Biochemist: How does a small helical protein grip a surface that mixes greasy side chains, charged groups and exposed backbone? Any polar group it buries needs a partner to replace the lost water. The target is tyrosyl-tRNA synthetase from Pseudomonadota, and the design is a 63-residue minibinder.

Target sequence: MYRFLKFFTFMSIEEINALEEEDKNSGQAPRAQRVLAEQVTRLVHGEEGLTAAKRITDSLFSGAIADLTQADLEQLAQDGMPTIELEKGNDLQQALVNAELVPSRGQARTMIGSNAVSINGEKQDNPEYVFEEKDFLFGHYSILRRGKKHYCLVIWK

Starting binder: MSERDKKAIEILELLVKDLEKNGNPDDTRYAKRNLRRIKRKVESGEIEITAAGFYFMAMPILS

Structure prediction before any mutation:
């Protein structure tokens, strides 16, 4: 990891060694991982690429799904998050199982009832919920979240 | 597969290994699934790794 900072950044050896010591002593998630992700993204795709990536990610984390464009969703389908295809008419339990966000319909029911599931940034607590037209972003997509950070994009056919 | 994509994948694999060691199994399973999906597509030449894909894949590990 830290040798890649040397390859992909202009950080000095002293700065990298200091970061490594901080990460080793902190007991928290290493800052080197975020620094590396940002630096490699900036290096490979430029500052504009990084800015766009952070915009999409912030919208997902905040639940501001309405700010995402169709191009953003297509980008996420390509390499941003796992995707599944479903026929319209399916229920939320089956979507969660197919998305591998839960292992069974029984566990889907529990997660939905405990308010741990969101559709397009809005929690859904009805275990019998069936997707409706309002859930189809641009007629074609829904974003499922289980917990804080497990996403799957549904592509509706 | 480009040298840029190879290096990006190596970085992501290191991040996932760190998550496996220091994180919970549920997060690790999600990250491994997503990385495997991306690697398959890149190795076949279907896609190249974008800024958004790389950053979004790394962020669950950081938070």
């Amino acid at each position: 990891m830290y040798r890649f900072l040397k390859f992909f950044t202009f950080m000095s050896i002293e700065e990298i060694n200091a970061l490594e010591e901080e990460d080793k002593n902190s007991g928290q998630a290493p800052r080197a991982q975020r620094v590396l992700a940002e630096q490699v993204t900036r290096l490979v795709h430029g500052e504009e690429g990084l800015t766009a990536a952070k915009r999409i990610t912030d919208s997902l984390f905040s639940g501001a799904i309405a700010d995402l464009t169709q191009a953003d969703l297509e980008q996420l389908a390509q390499d941003g998050m796992p995707t599944i295809e479903l026929e319209k008419g399916n229920d939320l339990q089956q979507a969660l199982v197919n998305a591998e966000l839960v292992p069974s319909r029984g566990q889907a029911r529990t997660m939905i009832g405990s308010n741990a599931v969101s559709i397009n940034g809005e929690k859904q607590d009805n275990p019998e919920y069936v997707f409706e037209e309002k859930d189809f972003l641009f007629g074609h997509y829904s974003i499922l979240r289980r917990g804080k950070k497990h996403y799957c994009l549904v592509i509706w056919k | 597969m480009s040298e840029r994509d190879k290096k990006a994948i190596e970085i992501l694999e290191l991040l996932v290994k760190d998550l496996e060691k220091n994180g919970n199994p549920d997060d690790t399973r999600y990250a491994k699934r997503n990385l495997r999906r991306i690697k398959r597509k890149v190795e076949s030449g279907e896609i190249e790794i974008t800024a958004a894909g790389f950053y979004f894949m790394a962020m669950p590990i950081l938070s």

Structural biologist: The structures and the effects of each change all come from computation, not from experiment. Each variant is compared with the parent sequence, meaning the best binder so far.

Biochemist: What does changing the binder from F to E at position 56 do?

Structural biologist: It is predicted to impair binding. The binder's F56 lies against target L60, G80, M81 and Y151, and with glutamate the model finds no reliable placement. Burying a charge in this largely nonpolar patch is probably costly.

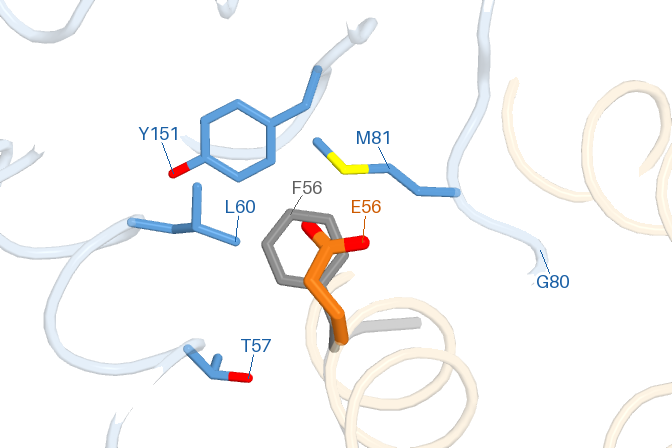
F to E at position 56, with the old side chain gray, the new one orange, and target T57, L60, G80, M81 and Y151 blue. Each close-up shows one of several predicted models, with close polar atoms joined by dashes; the discussion ignores those that don't recur across predictions.

Biochemist: And A to V at position 51?

Structural biologist: Predicted affinity is lower. Alanine sits against target H45 and G49, its backbone hydrogen-bonded to H45. Valine also reaches target T41 and A53 but loses that bond, suggesting that its branched side chain crowds a close fit.

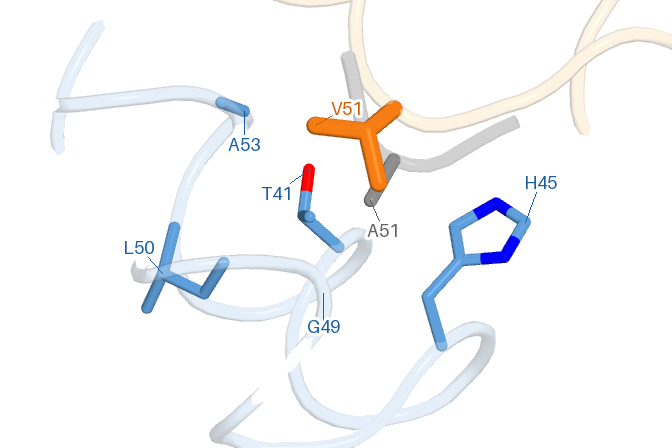
A to V at position 51, beside target T41, H45, G49 and A53.

Biochemist: What about T to H at position 50 with A to Q at position 51?

Structural biologist: A predicted loss, with no dependable bound structure. The parent's T50 hydrogen-bonds to target Q75 and D79. Both replacements are larger and may not fit, but their effects cannot be separated.

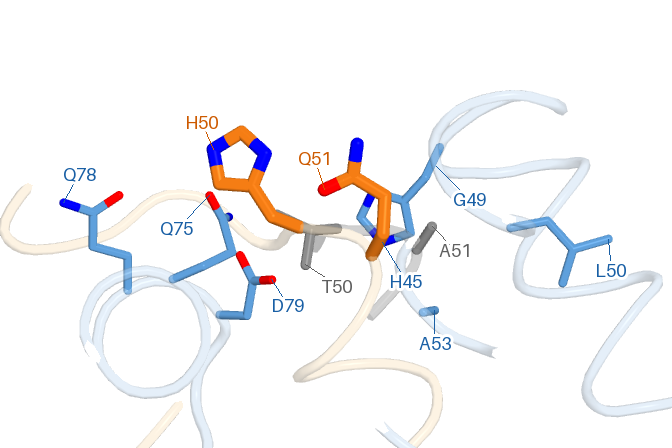
T to H at position 50 and A to Q at position 51, near target H45, G49, Q75 and D79.

Biochemist: E to L at position 48, together with G to M at position 53?

Structural biologist: This variant is less likely to bind, by the model, and its placement is uncertain. The binder's E48 only grazes target Q78 and D79, as G53 does D79 and G80. Methionine may lack room, though such faint contacts settle little.

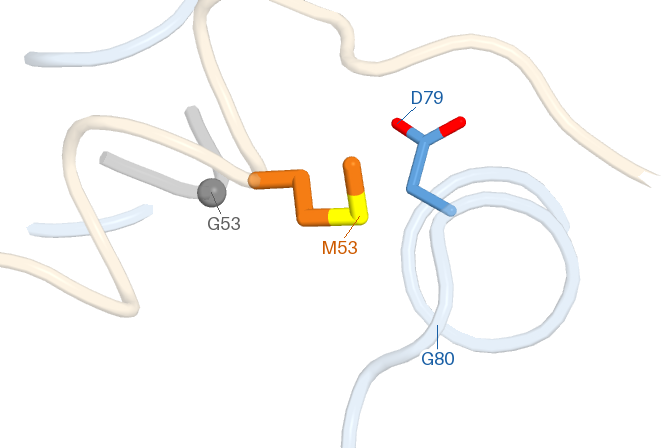
G to M at position 53, beside target D79 and G80.

Biochemist: How about R to K at position 4 and Y to G at position 30?

Structural biologist: The modelled interaction gets weaker, and no convincing complex forms. In the parent, R4 touches target V44, while Y30 rests on target P82, H150 and Y151 and hydrogen-bonds to the Y151 backbone. Losing that ring is a plausible cause, but neither change is tested alone.

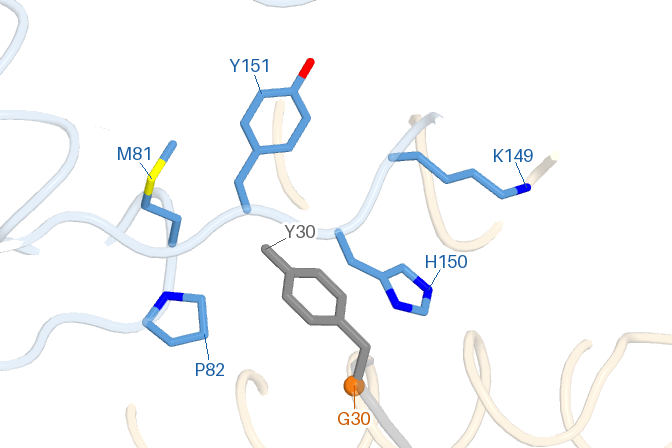
Y to G at position 30, with the variant overlaid on the parent's pose, near target P82, H150 and Y151.

Biochemist: What happens with E to Q at position 10?

Structural biologist: Predicted affinity is about the same. Neither side chain keeps a steady hold on the target, so the charge seems unimportant in this parent, which stays as it is.

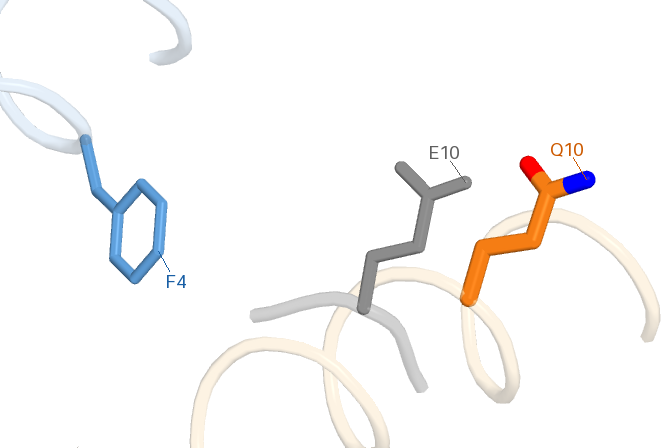
E to Q at position 10, near target F4.

Biochemist: And D to E at position 26?

Structural biologist: The modelled interaction is essentially unchanged. Both acids form a salt bridge with target R146, although glutamate loses contact with target H150. The charge pairing apparently tolerates either length, and aspartate stays.

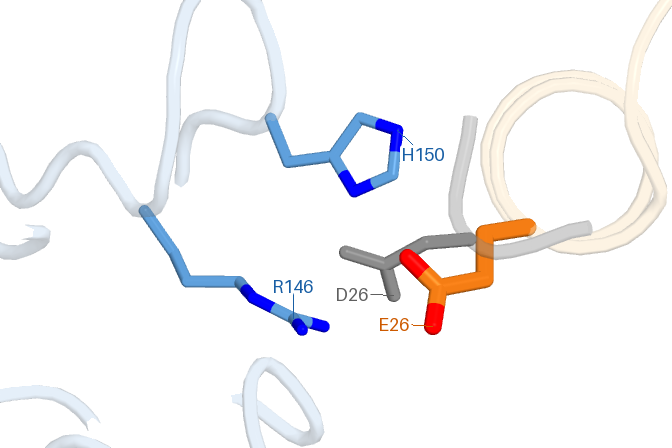
D to E at position 26, with target R146 and H150.

Biochemist: Take I to V at position 38, I to R at position 49 and I to E at position 61.

Structural biologist: That is a large predicted loss, without a trustworthy structure. The parent's I38 touches target D79, its I49 backbone hydrogen-bonds to target H45, and its I61 has no stable partner. The new charges might disturb folding or docking, but these contacts do not identify the cause.

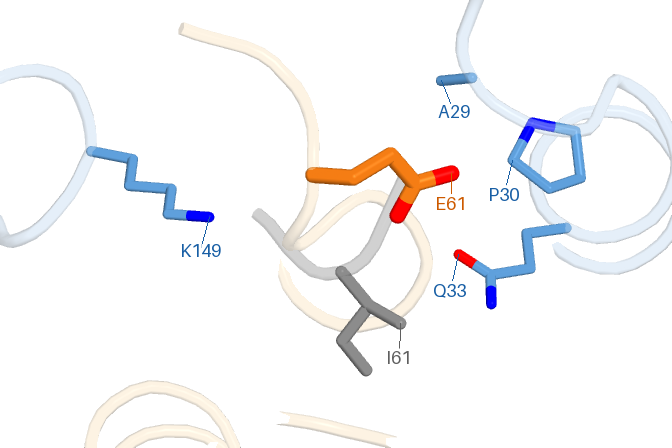
I to E at position 61, near target A29, P30, Q33 and K149.

Biochemist: What does P to T at position 60 do?

Structural biologist: The modelled interaction gets much stronger, and this becomes the parent sequence. Threonine keeps the backbone hydrogen bond to target K149 and adds packing against target F61. Elsewhere, binder F54 gains contact with target V44. Proline lacks the amide hydrogen that helices use, so replacing it may also let the third helix seat better.

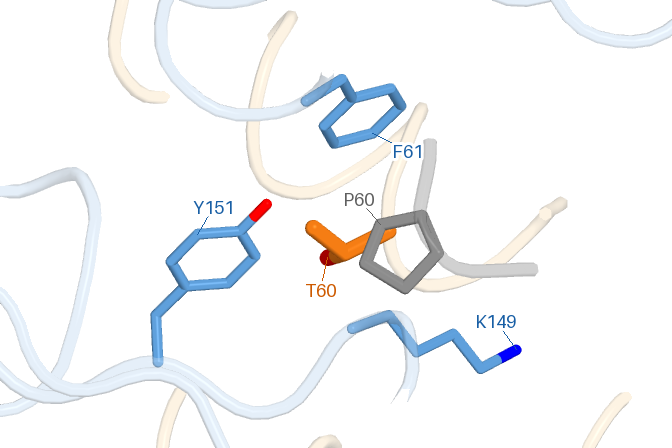
P to T at position 60, beside target F61, K149 and Y151.

Biochemist: And R to H at position 33, R to M at position 37 and M to E at position 59?

Structural biologist: Predicted affinity is far lower. The binder's R33 had hydrogen-bonded to the target backbone at A99, and R37 at Q78 and M81; their replacements merely touch target P82. Glutamate gains a salt bridge with target R34 but also lies against target A37 and F61. Lost bonds and a partly buried charge could both contribute.

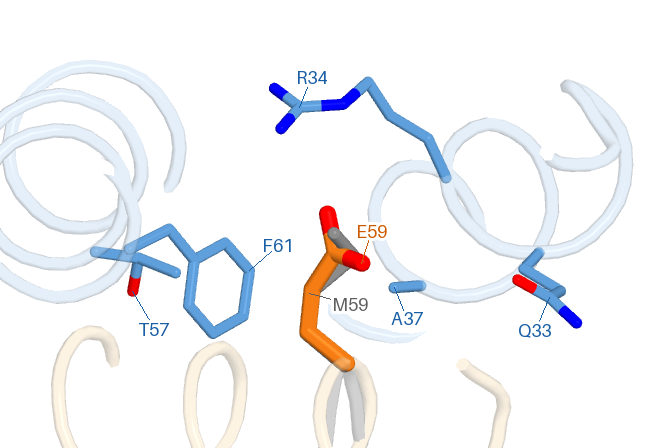
M to E at position 59, among target Q33, R34, A37, T57 and F61.

Biochemist: What about T to S at position 50 with M to F at position 57?

Structural biologist: There is no clear predicted gain or loss, so neither is kept. Serine's hydroxyl preserves the hydrogen bonds to target Q75 and D79. Methionine only brushes target D79 and G80, and phenylalanine finds no lasting contact.

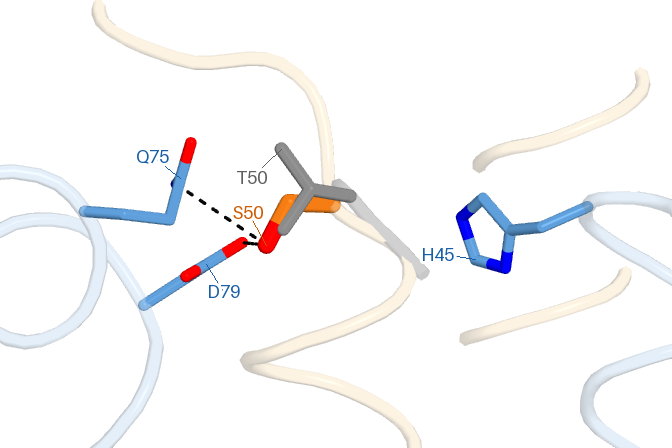
T to S at position 50, with target H45, Q75 and D79.

Biochemist: Consider L to F at position 15, I to V at position 38 and S to Q at position 63.

Structural biologist: Together they are predicted to improve binding, and all three are carried forward. Leucine touched target F4, whereas phenylalanine also reaches target F8 and V40. Valine still meets target D79, and position 63 loses its backbone bond to target K149. Fuller nonpolar packing by the ring is a reasonable explanation, though it is not isolated.

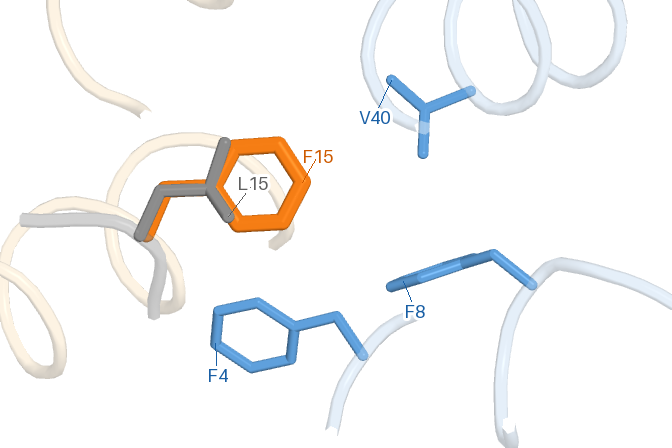
L to F at position 15, beside target F4, F8 and V40.

Biochemist: How do R to K at position 33 and Q to L at position 63 fare?

Structural biologist: Predicted binding holds about level, and the parent stays. Lysine gives up the bond to the target's A99 backbone for a salt bridge and backbone bond with target E100. Leucine settles against target Q33 and F61, where glutamine hardly engaged. Binder R37 loses some backbone bonds, so the effects may cancel.

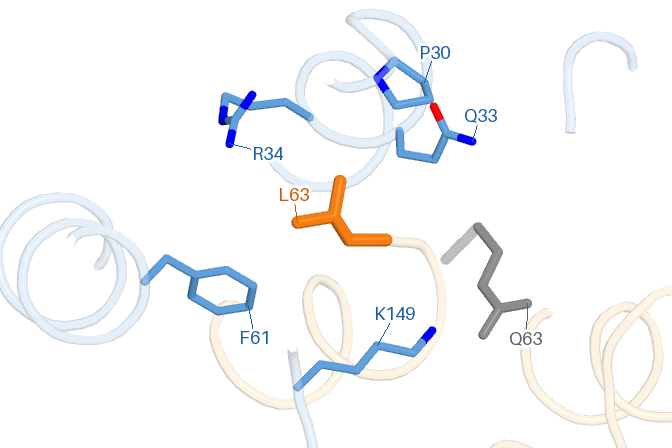
Q to L at position 63, with the old binder overlaid on the new pose, near target Q33, F61 and K149.

Biochemist: And F to L at position 15 with T to P at position 60?

Structural biologist: The modelled interaction gets much weaker. Leucine lets go of target F8 and V40, and proline touches target Q33 instead of F61. Both restore starting residues, and the result agrees with the earlier effect at position 60 without revealing position 15's share.

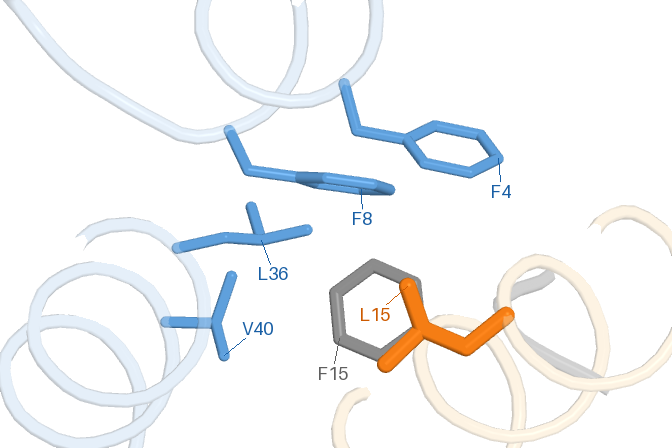
F to L at position 15, near target F4, F8, L36 and V40.

Biochemist: What of R to I at position 37 and T to L at position 60?

Structural biologist: Predicted affinity hardly moves, and neither is adopted. Isoleucine still touches target P82 but cannot make arginine's hydrogen bonds to the target backbone at A77, Q78 and M81. Leucine extends the packing from target F61 to K149 and Y151, which may compensate.

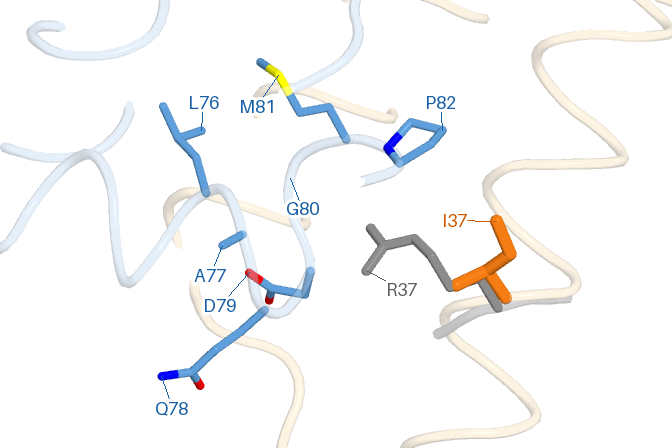
R to I at position 37, alongside target A77, Q78, M81 and P82.

Biochemist: Now L to F at position 14, D to E at position 26 and I to E at position 49?

Structural biologist: They are predicted to impair binding. The binder's L14 rested on target F4 and F8, but phenylalanine only skims F4. Binder E26 keeps the salt bridge with target R146. Binder E49 loses the backbone bond to target H45 and sits near the like-charged target D79. Poorer packing, repulsion or both could be responsible.

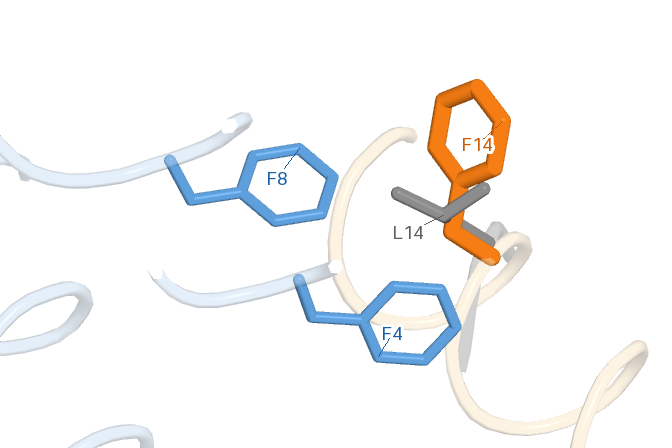
L to F at position 14, beside target F4 and F8.

Biochemist: What about I to N at position 47 and M to W at position 57?

Structural biologist: By the model, this variant is less likely to bind. Asparagine hydrogen-bonds to the target's Q78 backbone but loses isoleucine's contact with D79. Tryptophan bonds to the target's D79 backbone and covers G80, M81 and P82. Meanwhile, binder Y30, R33 and N34 lose contacts with target L101, P82 and G80, respectively, so the bulky ring may displace its neighbours.

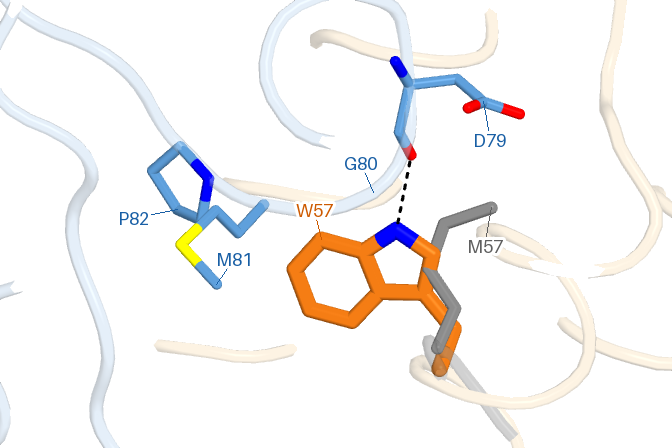
M to W at position 57, with target D79, G80, M81 and P82.

Biochemist: And K to L at position 7 with T to S at position 50?

Structural biologist: Predicted affinity is higher, and both changes are kept. Lysine scarcely reached target V44, whereas leucine nestles against target F8 and V40. Serine hydrogen-bonds to target Q75 as well as D79. Since serine also appeared in a neutral variant, leucine's nonpolar packing seems the likelier cause, though neither change is isolated.

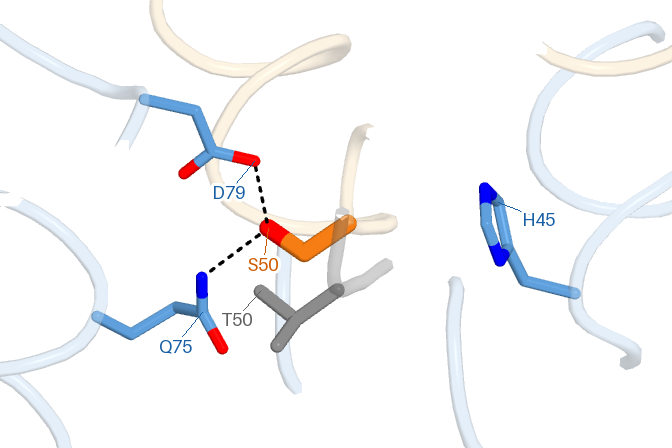
T to S at position 50, near target H45, Q75 and D79.

Biochemist: Which design comes out best overall?

Structural biologist: That one, with a large predicted gain over the start. It carries the new residues L7, F15, V38, S50, T60 and Q63. In its modelled complex, F15 has shifted to lie against target M1, Q33, L36 and A37.

Final binder: MSERDKLAIEILELFVKDLEKNGNPDDTRYAKRNLRRVKRKVESGEIEISAAGFYFMAMTILQ

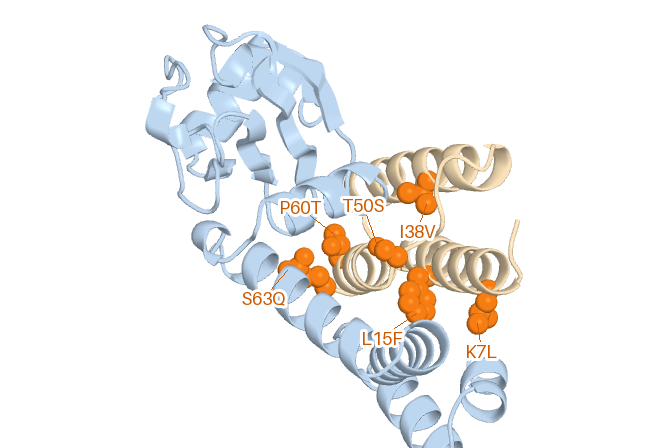
The final complex, with the target pale blue, the binder pale orange and side chains that differ from the start as orange spheres.

Biochemist: So what does this target want from a binder?

Structural biologist: The predictions favor a nonpolar face on the first helix, with binder L7, I11, L14 and F15 covering the target's surface around F4, F8, L36 and V40. In the third helix, they favor an aromatic F56 against target L60, M81 and Y151, a small alanine at 51, and a residue at 60 that reaches target F61, such as threonine or possibly leucine.

Around that core, the favored designs have a small hydroxyl side chain at 50 for target Q75 and D79, an acid at 26 for target R146, and tyrosine at 30 against target P82 and Y151. Arginines at 33 and 37 bond to exposed target backbone, although each is replaced in one paired variant without a net predicted loss.

The clearest things to avoid are proline at 60, glutamate at 56 and extra bulk at 51. Less certainly, because the changes come in groups, the predictions also disfavor charges at 49, 59 and 61, large residues at 50 and 53, phenylalanine at 14 and tryptophan at 57.